A tryptophan on one helix of the target, a DUF664 domain-containing protein from Catenulispora, offers its broad indole ring to the nanobody examined here. All structures and outcomes are computed, so each verdict reflects a predicted interface and not a measured affinity.

Target sequence: MLTRLHPPIAADERASLNAFLDGARAAIRASCSGVSDTDARRIALPGSGLTLCGAVSHLRWAEATWFEVALRGERDRAPTQDYLTDPDVPLAQLLDEYDAQCDLSRAIVATLSLDTSVAGGGTRYNVRWILLHMLEETRRLLGLIEAVRELVAAGSVTG

Starting nanobody: QVQLQESGGGLVQAGGSLRLSCAASGSLDGFLFVGWYRQAPGKEREQVAGIFIFDITAYADSVKGRFTISRDNDTVYLQMNSLKPEDTAVYYCAASKRGYFPFVRDIDYWGQGTQVTVSS

Folding the sequences together gives this model.
């Protein structure tokens, strides 16, 4: 979809929010392109415990929390530490699971007004805020993925 | 602005129990995360337990089944059972209006810490 790479400049609020979030979602897969499973499991930021696999897994479960649990009332099924991944699960599968979750998230939001709200954490969150929060989190993790990828590539290169 | 104050630390024999409390000076409404971290001498601060939005709880593997986090309004508790010498650390209450761990720098508010010492 060519429009996902170039969000419309003068769109209405819903179209703008969806386009920016979809752009960020697509960038996650793109930023993992060409990365081996070995490199995807390296911890490149000291003290963080973060790997590329872990970042993708975290985003997949963050999507489930905000769209399935919050907006649909589904049971929380996230792992206790969603950034820790099974070493037998390849990066490609984690990315496929993330993309599938994003499709479900889109379907959920498509049925709701931006002003629809849900209770949580002692306050209320509307769909508009949830979309903005997910955009913020996805871009933050994208920046970290790109940094981890750069550090891992440097460690994989002998010269 | 929120201030966090821990209490309930101390010296306990291995196998024993302690309950930590964290009182917030203001409302914790709207926080995405409240929880407990710990730091042993010479080690990095690590997450122990947390309560996320929608009452989702998470525990470090090393404490699962032994520790229970709970919240009552603006007080957060950590019940610690079957304590081991490896649990010896300063325990910190933490709260954030932002994303998820593992990033210590994502925590907006820290308590001053309470010492837990587990003797063998």
């Amino acid at each position: 979809m060519l429009t996902r790479l170039h969000p419309p400049i003068a769109a209405d609020e819903r179209a703008s929010l969806n386009a920016f979030l979809d752009g960020a979602r697509a960038a996650i897969r793109a930023s993992c392109s060409g990365v081996s499973d070995t490199d995807a499991r390296r911890i490149a930021l000291p003290g963080s415990g973060l790997t590329l696999c872990g970042a993708v897994s975290h985003l997949r479960w963050a999507e489930a929390t905000w769209f399935e649990v919050a907006l649909r009332g589904e049971r929380d099924r996230a792992p206790t530490q969603d950034y820790l991944t099974d070493p037998d699960v390849p990066l490609a599968q984690l990315l496929d699971e993330y993309d599938a979750q994003c499709d479900l998230s889109r379907a959920i939001v498509a049925t709701l007004s931006l002003d629809t709200s849900v209770a949580g954490g002692g306050t209320r969150y509307n769909v508009r805020w949830i979309l903005l929060h997910m955009l913020e989190e996805t871009r933050r993790l994208l920046g970290l993925i790109e940094a981890v990828r750069e550090l891992v590539a440097a460690g994989s290169v002998t010269g | 602005q929120v201030q966090l104050q821990e209490s309930g630390g101390g010296l306990v024999q291995a196998g024993g129990s302690l309950r930590l409390s964290c009182a917030a000076s203001g409302s914790l409404d709207g926080f995405l995360f409240v929880g407990w971290y710990r730091q042993a001498p010479g080690k990095e601060r690590e997450q122990v337990a947390g309560i996320f939005i929608f009452d989702i709880t998470a525990y470090a593997d090393s404490v699962k089944g032994r520790f229970t986090i709970s919240r009552d309004n603006d007080t957060v508790y950590l019940q610690m059972n079957s304590l081991k010498p490896e649990d010896t650390a300063v325990y910190y209450c933490a709260a954030s209006k932002r994303g998820y761990f593992p990033f210590v720098r994502d925590i907006d508010y820290w308590g001053q810490g309470t010492q837990v010492t587990v003797s063998s």

Residues are numbered sequentially along each chain, without an antibody scheme. In the starting model, that tryptophan, Trp66, is contacted by binder Leu32 in CDR1 and by Ile53 and Phe54 in CDR2. Each variant is compared with the parent sequence, the best design up to that point.

## Variant 1: positions 30 and 101

Changing binder Gly30 to Asp and Phe101 to Val weakens the modelled interaction. Gly30 in CDR1 forms a backbone-to-backbone hydrogen bond with target Gly121, while Phe101 in CDR3 has no consistent partner. The variant cannot be placed reliably on the target, and either substitution could be responsible.

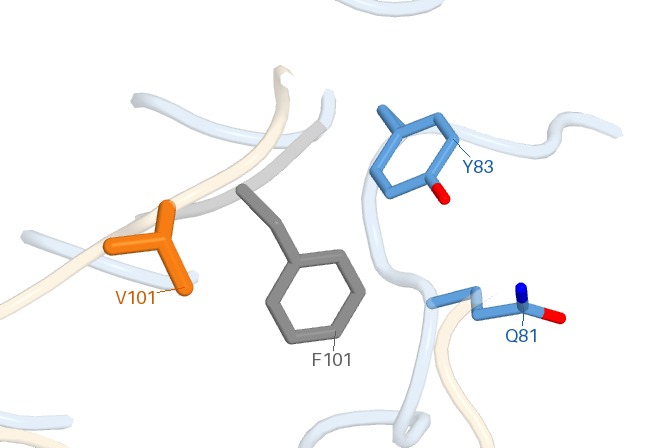
Phe101 to Val near target Gln81 and Tyr83, with the old side chain gray, the new one orange and target residues blue. Each close-up shows one of several predicted models, with close polar atoms joined by dashes; the discussion ignores those that don't recur across predictions.

## Variant 2: positions 54 and 100

Phe54 to Tyr with Tyr100 to Ser is predicted to be harmful. Binder Phe54 rests against target Trp66, Ala70, Ala119 and Gly120, and Tyr100 in CDR3 grazes the helix bearing Trp66. No dependable binding mode emerges. A hydroxyl may suit the nonpolar patch poorly, or serine may offer too little surface.

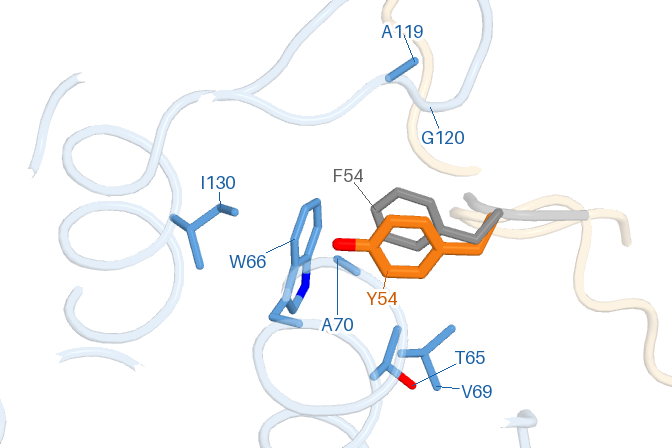
Phe54 to Tyr, overlaid on the earlier pose, among target residues including Trp66, Ala70, Ala119 and Gly120.

## Variant 3: positions 30 and 100

The variant combining Gly30 to Tyr and Tyr100 to Asn ranks lower. Its position on the target is uncertain, so the fate of the bond to target Gly121 is unknown. Both replacements of binder Gly30 are consistent with a need for glycine's backbone freedom, although neither is tested alone.

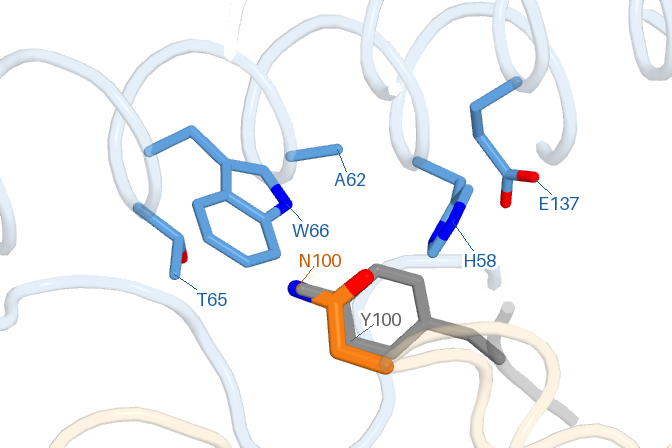
Tyr100 to Asn beside target His58, Ala62, Thr65, Trp66 and Glu137.

## Variant 4: positions 29 and 106

With Asp29 to His and Asp106 to Phe, the nanobody is predicted to bind more weakly. In the parent sequence, Asp29 in CDR1 lies against target Gly122, and Asp106 in CDR3 forms a salt bridge with target Arg140. Phenylalanine cannot keep that bridge, but without a trustworthy model the cause stays open.

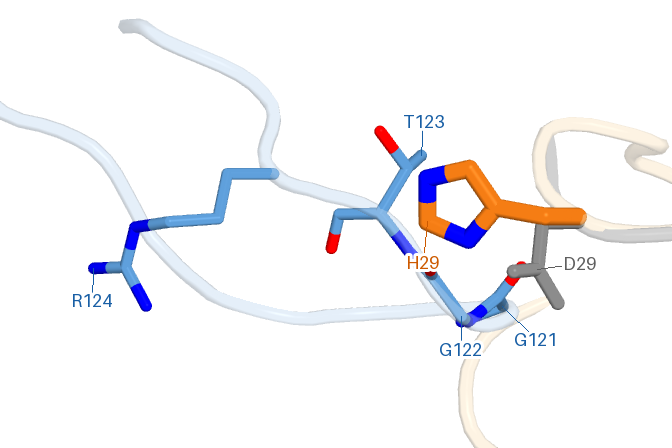
Asp29 to His, overlaid on the earlier pose, beside target Gly121, Gly122, Thr123 and Arg124.

## Variant 5: positions 32 and 56

Leu32 to Phe together with Ile56 to Phe is predicted to be damaging. Binder Leu32 fits against target Trp66 and Tyr125, and Ile56 in CDR2 meets target Asp76. The variant finds no convincing placement, perhaps because a rigid ring is too bulky at one of these positions.

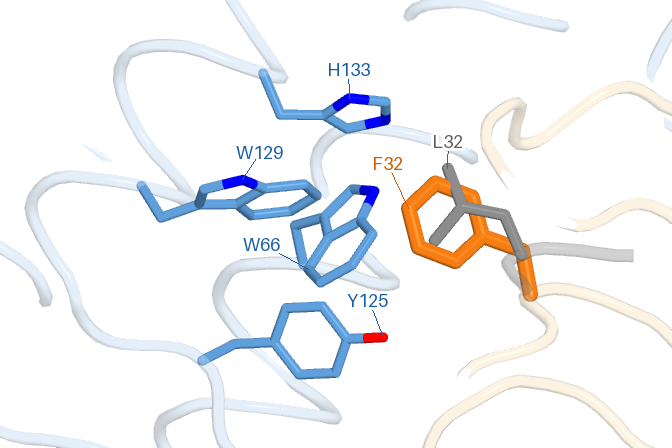
Leu32 to Phe with target Trp66, Tyr125, Trp129 and His133.

## Variant 6: positions 98 and 105

Arg98 to Ser and Arg105 to Gly, both in CDR3, make the modelled interaction stronger. Neither arginine has a stable target contact. Ser98 now brushes target His133 and Glu137, while Gly105 remains unengaged. Binder Tyr100 gains a hydrogen bond to target Trp66, although binder Asp106 approaches the like-charged Glu137. Shedding bulk and positive charge may let the loop settle against the target. Both substitutions are carried forward.

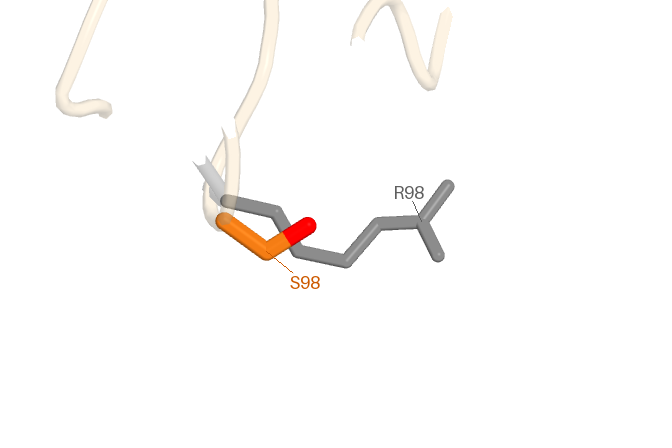
Arg98 to Ser, with no target residue near enough to draw.

## Variant 7: positions 100 and 102

Tyr100 to Leu with Pro102 to Thr ranks higher. Binder Tyr100 lies against target His58 and Trp66 and hydrogen-bonds to Trp66 and His133. Leucine instead nestles among Trp61, Ala62, Thr65 and Trp66, suggesting that nonpolar fit matters more here than those bonds. Binder Thr102 only skims target Tyr83, on which the proline rests.

The nanobody also shifts, so that its Phe54 trades target Val118 for Val69 and its Ile56 leaves Asp76. The two substitutions cannot be credited separately, and both join the parent sequence.

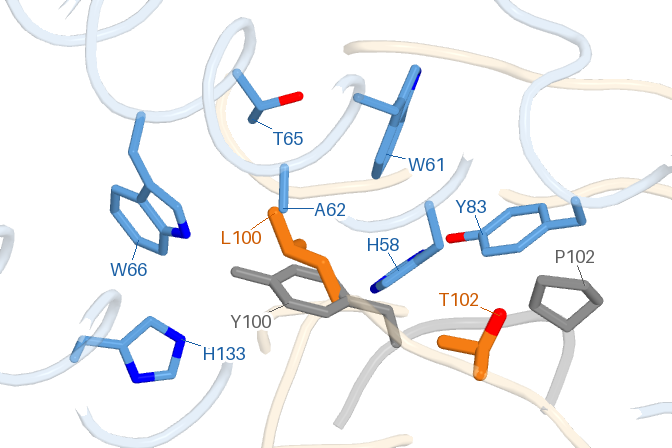
Tyr100 to Leu and Pro102 to Thr with target residues including Trp61, Thr65, Trp66 and Tyr83.

## Variant 8: position 53

Ile53 to Ser is predicted to be severely damaging. The binder's isoleucine spans target Trp66, Gly120 and Tyr125, and with serine no reliable complex is obtained. A small polar side chain probably cannot replace its hydrophobic packing against these rings.

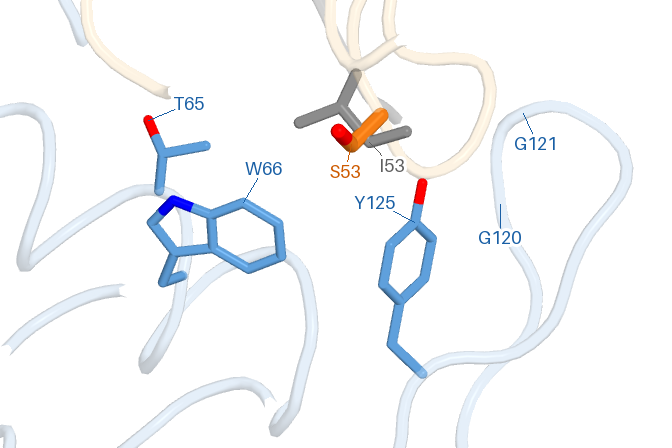
Ile53 to Ser with target Thr65, Trp66, Gly120, Gly121 and Tyr125.

## Variant 9: positions 32 and 54

Pairing Leu32 to Ser with Phe54 to Tyr makes the modelled interaction much weaker. Both original residues contact target Trp66, and Phe54 also covers Thr65, Val69, Ala70 and Gly120, with a backbone hydrogen bond to Arg75. The variant's placement is unresolved. Added polarity around the indole is a plausible cause, although Tyr54 again appears only alongside another change.

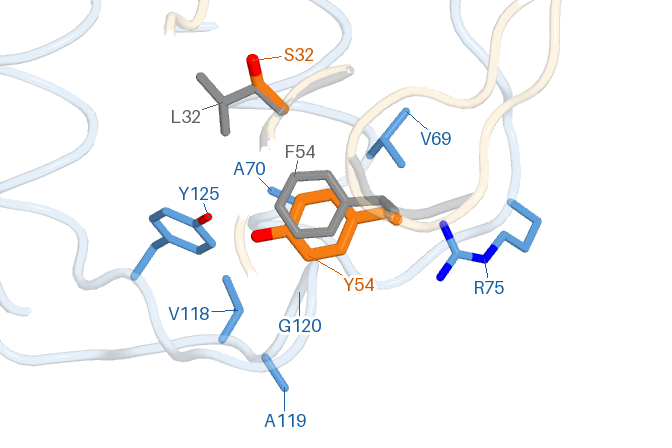
Phe54 to Tyr and Leu32 to Ser, overlaid on the earlier pose, with target residues including Val69, Ala70, Arg75 and Tyr125.

## Variant 10: position 106

With Asp106 to Tyr, the nanobody is predicted to bind more tightly. The salt bridge to target Arg140 gives way to packing against Arg140 and Leu144, plausibly because an aromatic ring complements both arginine and leucine. Binder Phe101 gains contact with Leu144 and a backbone hydrogen bond to target Glu137, and framework Glu44 reaches target Gly47. Tyr106 is retained. The bridge is thus dispensable in this background, which cautions against blaming its loss in variant 4.

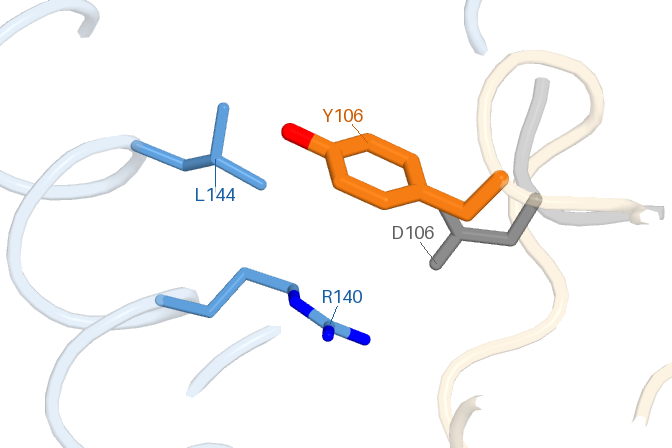
Asp106 to Tyr beside target Arg140 and Leu144.

## Variant 11: positions 99 and 100

Gly99 to Ser combined with Leu100 to Arg ranks lower. Ser99 hydrogen-bonds to target Glu137, which glycine only grazes, and Arg100 bonds to and lies against target Thr65. However, the leucine's contacts with target Trp61, Ala62 and Trp66 disappear, as do the backbone bonds from binder positions 100 and 101 to Glu137. The new polar contacts apparently fail to repay these losses.

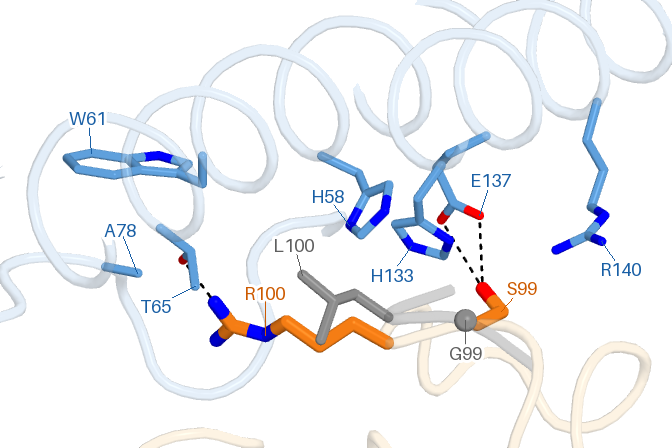
Leu100 to Arg and Gly99 to Ser with target residues including Trp61, Thr65 and Glu137.

## Variant 12: position 59

Tyr59 to Glu in CDR2 is predicted to be harmful. The tyrosine has no persistent target contact, and glutamate only just reaches target Thr80. The effect may be indirect, since binder Phe52 and Leu100 both leave target Trp61 and binder Phe101 loses its bond to Glu137, despite gains elsewhere.

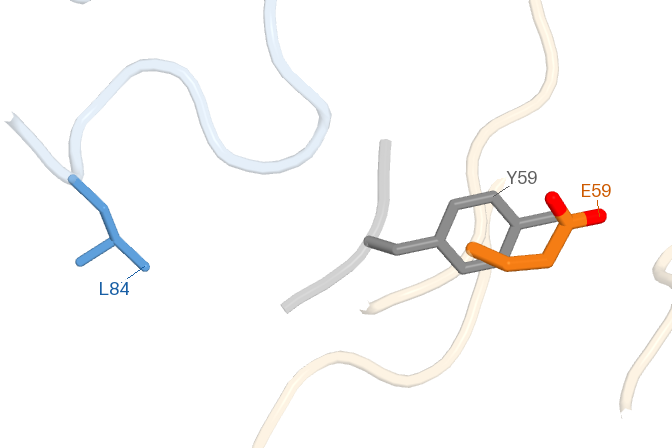
Tyr59 to Glu near target Leu84.

## Variant 13: position 104

After Val104 to Arg in CDR3, predicted binding is far weaker. Valine lightly touches target Tyr83, whereas arginine finds no steady partner. Binder Phe52 and Leu100 again lose target Trp61, and binder Phe54 loses Thr65 while gaining Ala119. The long charged side chain may disturb the loop, but its own contacts do not explain so large a drop.

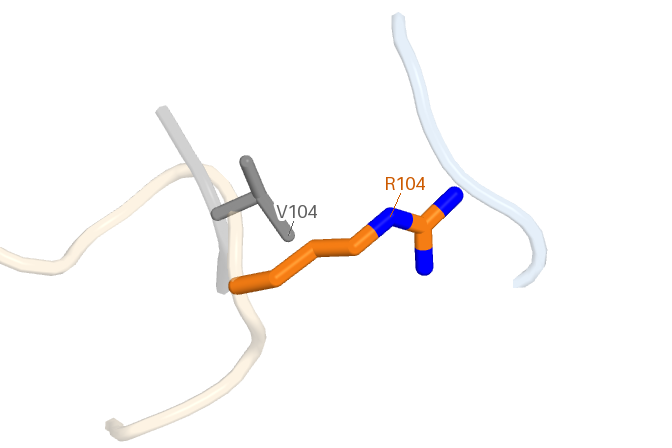
Val104 to Arg, with no target residue within drawing range.

## Variant 14: position 54

Phe54 to Gly ranks far lower. It removes the binder ring that covers target Thr65, Trp66, Val69, Ala70 and Gly120, and leaves no credible binding mode. Lost hydrophobic surface is the likely reason, possibly compounded by a more flexible CDR2.

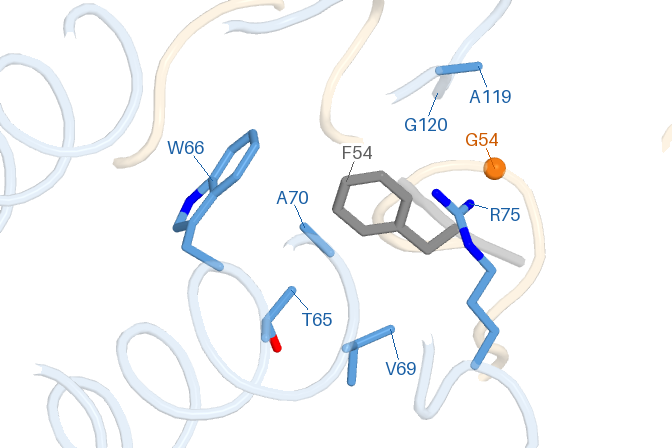
Phe54 to Gly, overlaid on the earlier pose, with target residues including Thr65, Trp66, Val69 and Ala70.

## Variant 15: position 31

Phe31 to Pro in CDR1 is predicted to be very harmful. Phenylalanine makes only glancing contact with target Gly121, and proline has no stable contact. The nanobody shifts, losing the bond from its Gly30 to Gly121 and the contacts of its Asp29 and Glu44 with target Gly122 and Gly47, respectively. Proline's constrained backbone probably reshapes the loop.

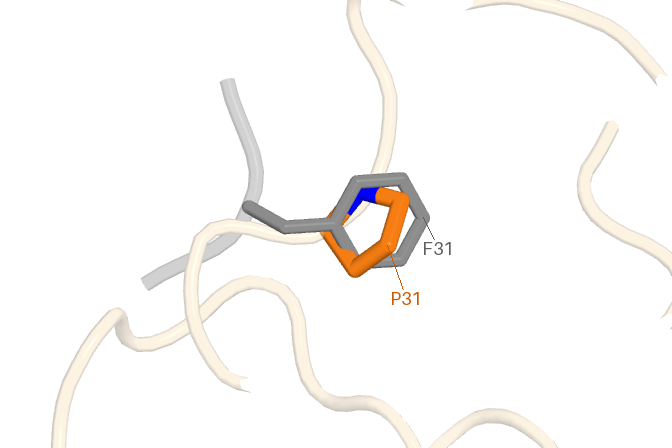
Phe31 to Pro, with the old binder overlaid on the new pose and no target residue close enough to show.

## The resulting interface

The best design carries Arg98 to Ser, Tyr100 to Leu, Pro102 to Thr, Arg105 to Gly and Asp106 to Tyr. It ranks far higher than the start, and its interface is predicted with confidence.

Final nanobody: QVQLQESGGGLVQAGGSLRLSCAASGSLDGFLFVGWYRQAPGKEREQVAGIFIFDITAYADSVKGRFTISRDNDTVYLQMNSLKPEDTAVYYCAASKSGLFTFVGYIDYWGQGTQVTVSS

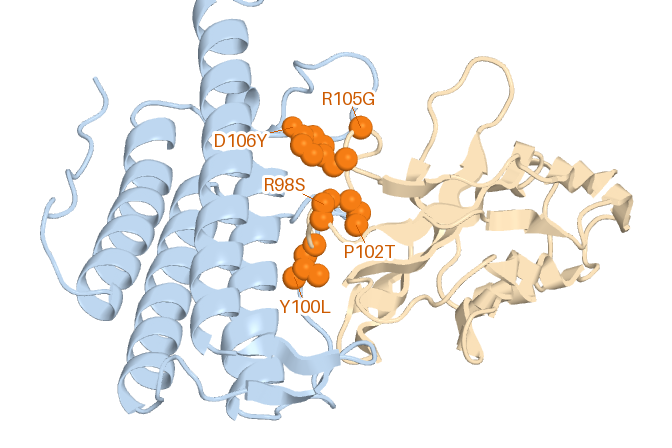
The final complex, with the target pale blue, the binder pale orange and side chains that differ from the start as orange spheres.

The predictions favor a hydrophobic cover over target Trp66, built from binder Leu32, Ile53, Phe54 and Leu100, with Phe52 and Leu100 also engaging target Trp61. The evidence is most direct for an aliphatic side chain at position 53 and a large nonpolar one at 54, each tested alone. In CDR3, the favored design places Tyr106 against target Arg140 and Leu144, and Phe101 and Phe103 against target Tyr83, while the backbone at positions 100 and 101 bonds to target Glu137. CDR1 fares best when Gly30 can pair with the target backbone at Gly121.

The predictions disfavor small or polar replacements around Trp66, proline at binder position 31, and glutamate at 59 or arginine at 104, even though these last positions scarcely contact the target.